Student: The target is the glycerol uptake operon antiterminator regulatory protein from Staphylococcaceae, and the binder is a nanobody.
Target sequence: MKADKKLIAAVLNFKQLEKAIKFKENLKCVFVLFGNISNLEHIVKQLNDEDIPCYIHLEYIDGLKVDDYAFKYLKNNVKAKGIITTRSGHIKRAHKEKLEVVQRSFIVDTRMLNLTLAGLEKNQPDYLEIMPALVSDLIPEIKKHTDIPIITGGLVNYDYVFERALEHGAEAVSTSNINMWKYISNNY
Starting binder sequence: QVQLVESGGGLVQPGGSLRLSCAASGFTISNSVMGWYRQAPGKQRELVARFLSGGPTAYADSVKGRFTISGDNAKNTVYLQMNSLKPEDTAVYYCNALQLSEKHPDMIEEYWGQGTQVTVSS
Both chains are numbered sequentially, and the template means the best design so far. The structures and the outcomes here are all computed; none has been measured. I'm thinking about V33S for the binder. V33 sits in CDR1, and its side chain rests against V108, P132 and V135 of the target. Worth it?

Tutor: Probably not; binding is predicted to fall. S33 still touches the target's V108 and gains a backbone-to-backbone hydrogen bond with it, but contact with P132 and V135 goes. Further off, the binder's R50 loses its salt bridge with the target's D137. A likely reason is that a small polar side chain is a poor substitute for a greasy one among greasy neighbours. The template stays as it was.

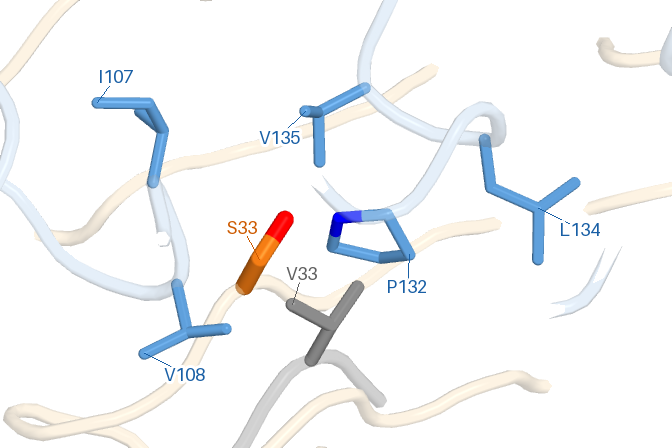
V33S on the binder, with the old side chain in gray, the new one in orange and the target's I107, V108, P132, L134 and V135 in blue. Only one of the repeated predictions is pictured each time, with dashes for its possible hydrogen bonds; a bond that most other predictions lack is treated as absent in the text.

Student: Next, R50I. R50 is in CDR2, where it lies against the target's L134 and forms a salt bridge with D137. Does R50I give this binder better affinity for the target than the template has?

Tutor: No, much poorer affinity is predicted. The model can't settle on a reliable placement for this candidate, so there are no new contacts to read. Isoleucine is greasy and uncharged, so it can't pair with the acidic D137, and that lost attraction probably matters. R50 stays.

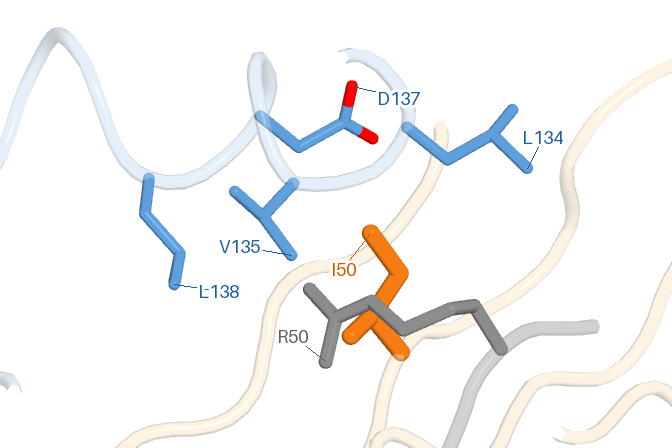
R50I on the binder, with the target's L134, V135, D137 and L138.

Student: What does M107E do to binding? M107 is in CDR3, with only slight contact with the target's Y60 and F106.

Tutor: Nothing notable; predicted binding holds steady. E107 grazes the same two residues. Next door, the binder's D106 loses its hydrogen bond to the target's H57 and its contact with T86, yet the ranking hardly moves. Position 107 seems to lie at the edge of the interface, where a swap from greasy to charged has little to act on. With no gain, the change isn't carried forward.

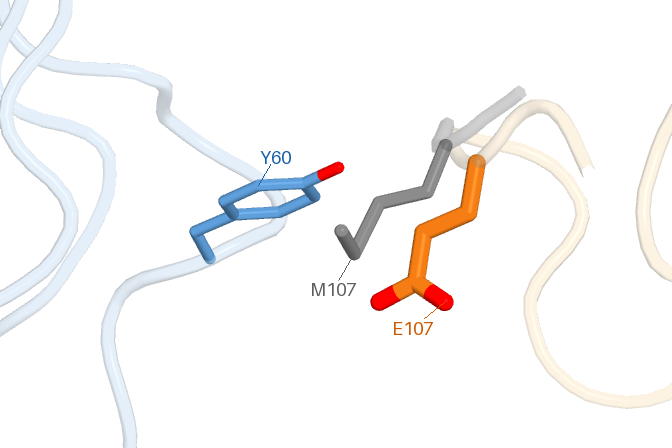
M107E on the binder, with the target's Y60.

Student: I'm considering E110D, also in CDR3. E110 touches the target's L155. Is it worth making?

Tutor: Probably, yes. A gain in binding is predicted. D110 keeps the negative charge and still touches L155, on a side chain one carbon shorter. Around it, the binder's Y37 gains a hydrogen bond to the backbone of the target's L134, and Q44 and R45 now meet Y160. V33 and L47 give up some contacts in exchange. The shorter side chain may let the binder settle a little differently, though the contacts don't prove it. E110D joins the template.

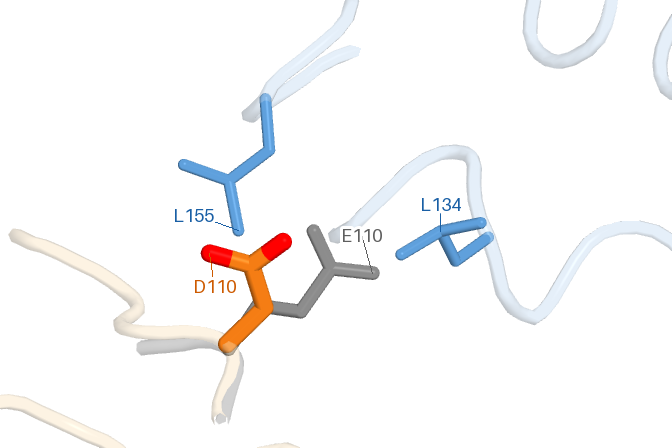
E110D, with the old binder laid onto the new pose and the target's L134 and L155 shown.

Student: With E110D in place, V33 touches only the target's V108 and shares a backbone-to-backbone hydrogen bond with it. Does V33S give better affinity than this template has?

Tutor: No, far poorer affinity is predicted, a heavier loss than the same change brought in the starting design. This time the model finds no dependable placement. The likely reason is the same: serine gives up greasy surface beside a valine. V33 stays.

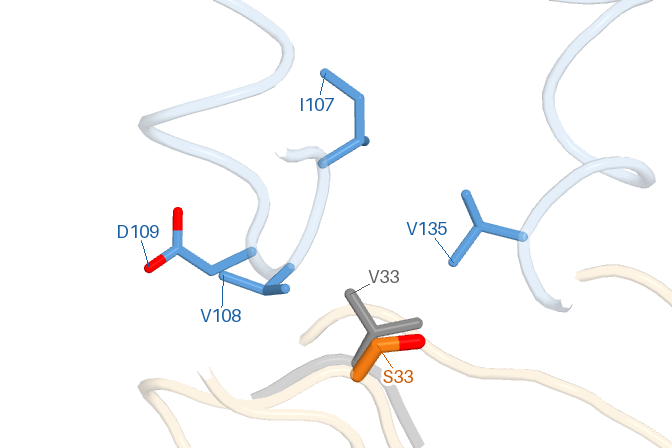
V33S on the binder, with the target's I107, V108, D109 and V135.

Student: What does R50M do to binding? In this template R50 makes a salt bridge with the target's D137, lies against it, and hydrogen-bonds to the backbone of L134.

Tutor: It weakens binding, by a wide margin in the prediction. Again the modelled complex has no trustworthy arrangement. Methionine is long and flexible, but it has no charge to offer D137 and can't replace the hydrogen bond to L134. R50I lacked the charge too, so both results fit a need for a positive side chain here. The template is unchanged.

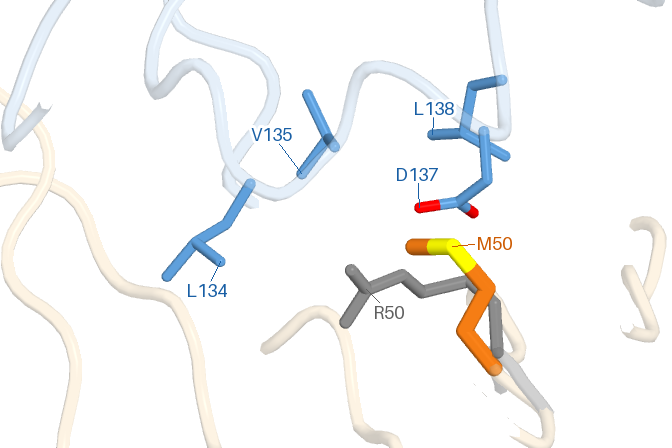
R50M, laid onto the earlier design's pose, with the target's L134, V135, D137 and L138.

Student: Now G55D, in CDR2. G55 has no side chain and only brushes the target's T110. Would it be worth trying?

Tutor: Probably not; binding is predicted to fall steeply, and the model isn't sure where the binder would sit. Aspartate puts a charged side chain where there was none. Either the added bulk or the charge could be to blame, and this candidate alone can't separate them. G55 stays.

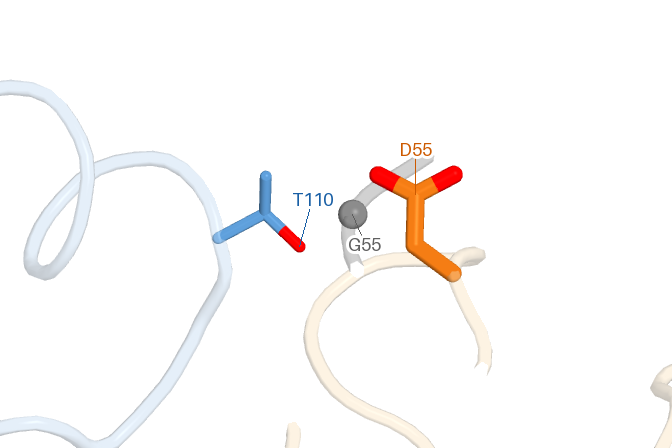
G55D, laid onto the earlier design's pose, with the target's T110.

Student: Does L52T give the binder better affinity than the template has? L52 is in CDR2, and its side chain rests on the target's L138.

Tutor: No, affinity is predicted to be far poorer, with no clear placement of the binder. Threonine is smaller than leucine and carries a hydroxyl, so it probably makes a weaker greasy contact with L138. L52 is kept.

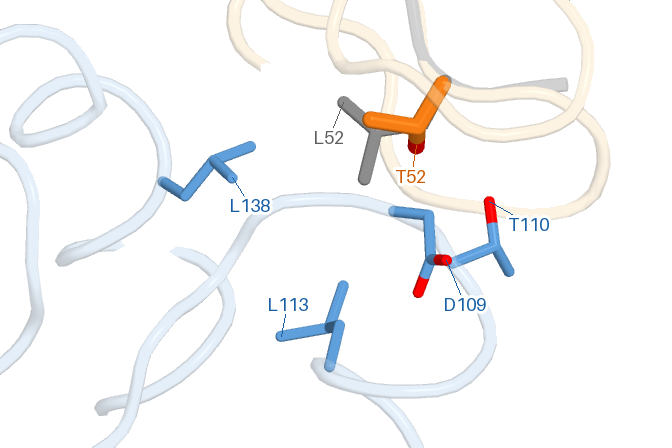
L52T, laid onto the earlier design's pose, with the target's D109, T110, L113 and L138.

Student: What does L52N do to binding, then? The contact at stake is the same one, with the target's L138.

Tutor: It weakens binding, and the predicted loss is again large. The model can't place this candidate with confidence either. Asparagine is more polar still, and an amide is poor company for a leucine. Taken together, the two changes suggest that position 52 needs a greasy side chain. The template stands.

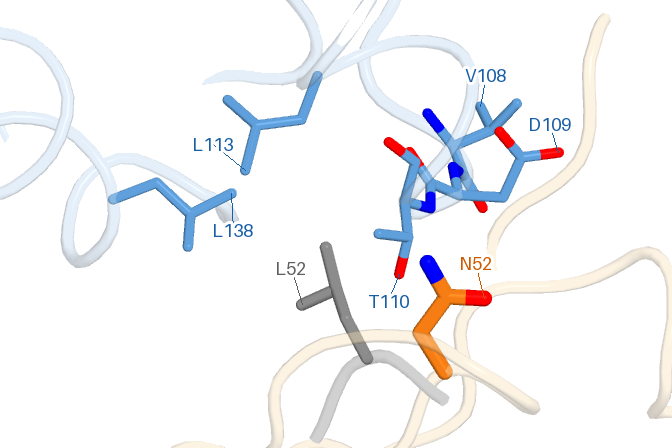
L52N on the binder, with the target's V108, D109, T110, L113 and L138.

Student: Back to position 55, with G55P. Glycine there makes only light contact with the target's T110. Is proline worth it?

Tutor: Probably not; a large drop in binding is predicted. This candidate does get a usable pose, and P55 even makes a backbone hydrogen bond to T110. But the binder's S53 loses its own backbone hydrogen bond to T110, and Y37 loses the one to the backbone of L134. Proline is uncharged, so charge can't be the whole problem at 55. Its rigid ring may not suit a spot where glycine is free to bend. G55 stays.

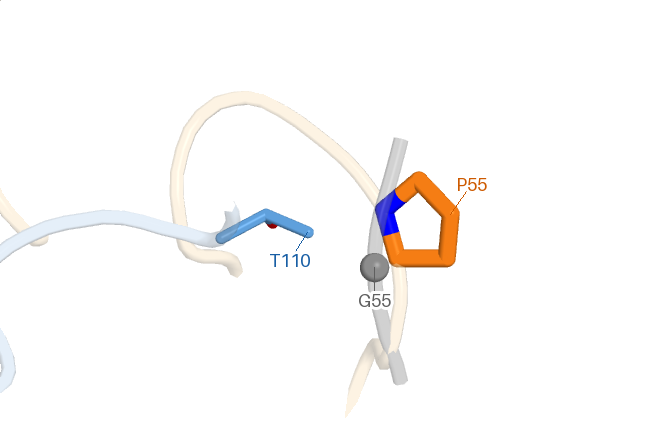
G55P on the binder, with the target's T110.

Student: Does D106Y give better affinity than the template has? D106 is in CDR3, against the target's Y60.

Tutor: No, about equal affinity is predicted. Y106 reaches more of the target, touching E59, Y60, T86 and F106, while the binder's Y37 loses its hydrogen bond to the backbone of L134. The wider aromatic contact may be offset by that loss, but the contacts don't settle it. The change isn't carried forward.

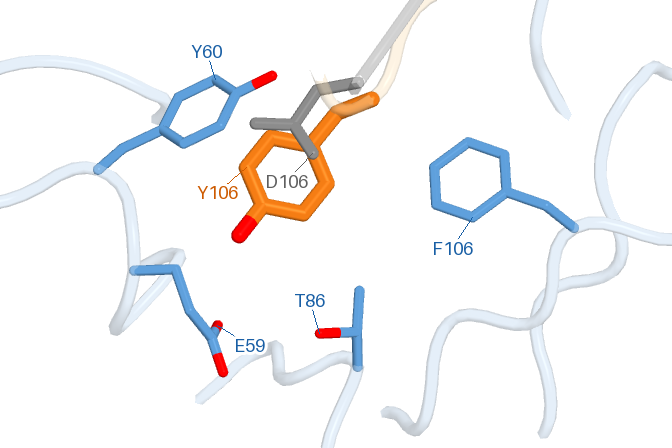
D106Y on the binder, with the target's E59, Y60, T86 and F106.

Student: What does A58S do to binding? A58 is at the end of CDR2, with its small side chain against the target's D137.

Tutor: It strengthens binding, according to the prediction. S58 makes a hydrogen bond to D137, where alanine could only touch it. The binder's R50 also picks up contact with V135, while Y37 loses its hydrogen bond to the backbone of L134. A small polar side chain probably suits an acidic neighbour better than a plain methyl group does. A58S joins E110D in the template.

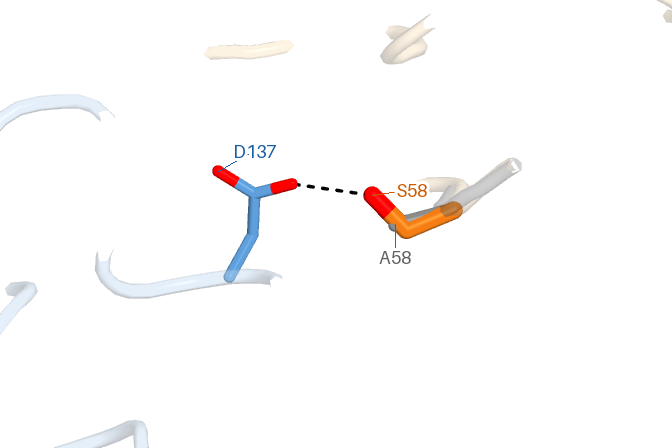
A58S on the binder, with the target's D137.

Student: I108 is in CDR3, surrounded by the target's F106, V108, M131, P132 and L155. I'm thinking about I108L. Worth it?

Tutor: Probably not; binding is predicted to fall a long way. L108 keeps most of those contacts and adds G154, but loses V108, and the binder's V33 loses its backbone hydrogen bond with V108. Leucine is as greasy as isoleucine and the same size, so the difference probably lies in where the side chain branches. I108 stays.

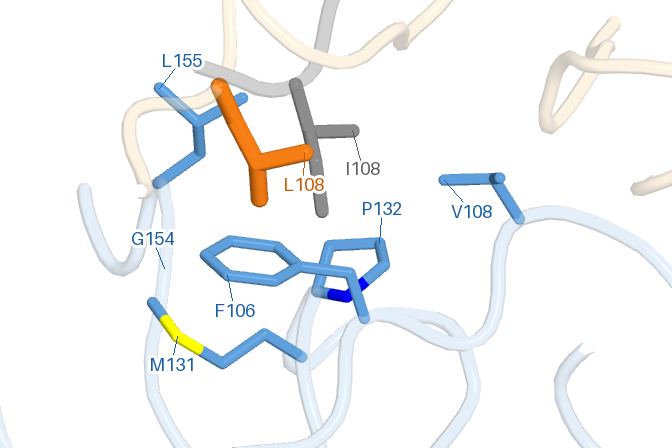
I108L on the binder, with the target's F106, V108, M131, P132, G154 and L155.

Student: Does D110Y improve on the template's affinity? D110 came in with E110D and touches the target's L155.

Tutor: No, poorer affinity is predicted. Y110 actually touches more, adding P132 and L134 to L155. Meanwhile the binder's R45 loses Y160, and L98 loses L134. Tyrosine is much bulkier than aspartate and has no negative charge, and either difference could explain the drop. D110 stays.

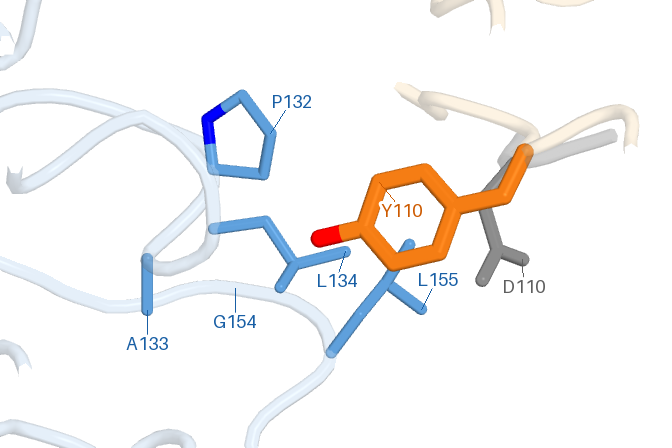
D110Y on the binder, with the target's P132, A133, L134, G154 and L155.

Student: What does G55Q do to binding? The glycine still only skims the target's T110.

Tutor: It weakens binding, and by a lot, in the prediction. Q55 hydrogen-bonds to T110 and rests on L113, yet the whole binder shifts, and V33 loses its backbone hydrogen bond with V108. Aspartate, proline and glutamine differ in charge and shape, but all put a side chain where glycine has none, and that may be the shared problem. G55 is kept.

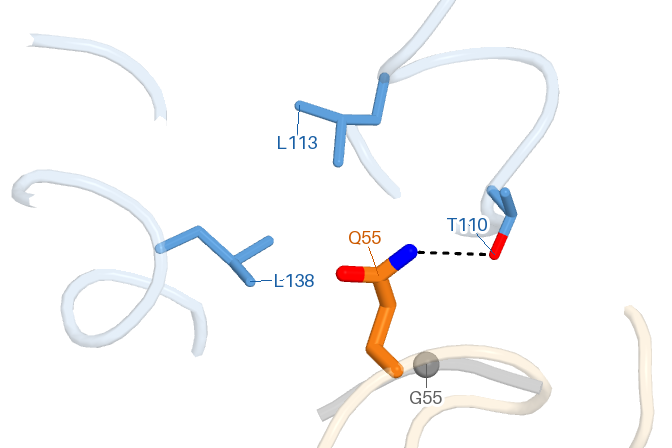
G55Q, with the old binder laid onto the new pose and the target's T110, L113 and L138 shown.

Student: And I108S, with the same greasy surroundings of F106, V108, M131, P132 and L155 on the target. Is it a change worth making?

Tutor: Probably not; a severe loss of binding is predicted, and no placement of the binder stands out. Serine is small and polar, so it probably leaves that greasy surface poorly covered. The template keeps I108.

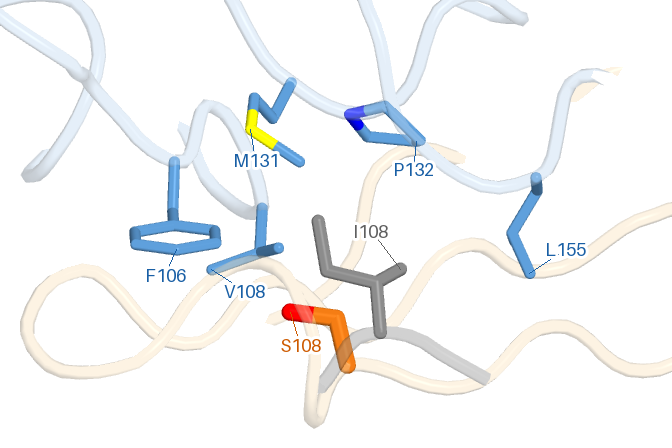
I108S, laid onto the earlier design's pose, with the target's F106, V108, M131, P132 and L155.

Student: Does P56L give better affinity than the template has? P56 is in CDR2, against the target's L113 and E141.

Tutor: No, much poorer affinity is predicted. L56 makes only faint contact with T110, L113 and L138, and E141 is lost. The binder's V33 also loses its backbone hydrogen bond with V108. Leucine is greasy too, so the missing piece may be proline's stiffness. P56 stays.

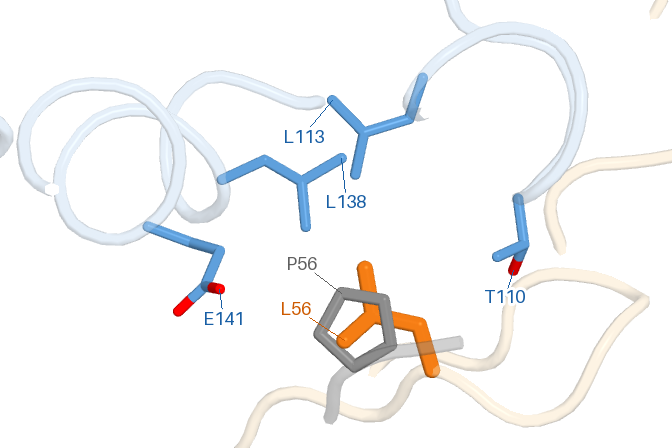
P56L on the binder, with the target's T110, L113, L138 and E141.

Student: So which design comes out on top?

Tutor: The starting design with A58S/E110D, which is predicted to bind far better than the start.
Final binder sequence: QVQLVESGGGLVQPGGSLRLSCAASGFTISNSVMGWYRQAPGKQRELVARFLSGGPTSYADSVKGRFTISGDNAKNTVYLQMNSLKPEDTAVYYCNALQLSEKHPDMIEDYWGQGTQVTVSS

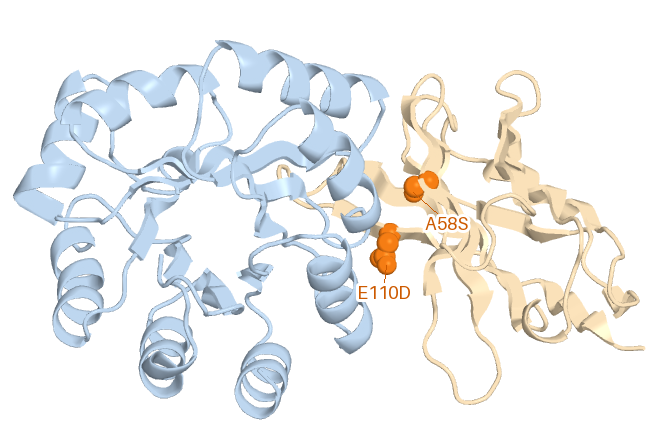
The whole final complex, with the target in pale blue, the binder in pale orange and the side chains that differ from the start as orange spheres.

Student: What does this target want from a binder?

Tutor: The predictions favor greasy side chains facing the target's greasy patch. I108 is central, covering F106, V108, M131, P132 and L155, and even leucine is a costly swap there. V33 belongs beside V108, and L52 against L138; polar replacements at either are predicted to hurt.

Next to that patch is the acidic D137. The predictions favor a positive arginine at 50, since both uncharged replacements fail badly, and a small hydrogen-bonding serine at 58.

In CDR2, keep glycine at 55, because every side chain tried there is costly, even those that gain a hydrogen bond to T110. Keep proline at 56 too, though only leucine has been tested against it.

At 110, a short acidic side chain is favored: aspartate ranks above glutamate, and tyrosine falls below aspartate despite touching more. Positions 106 and 107 look tolerant, at least of the one change tried at each.

What to avoid, then, is polar side chains in the greasy patch, loss of the positive charge facing D137, and bulk at 55 or 110. Extra contacts alone are a poor guide, as D110Y and G55Q both show.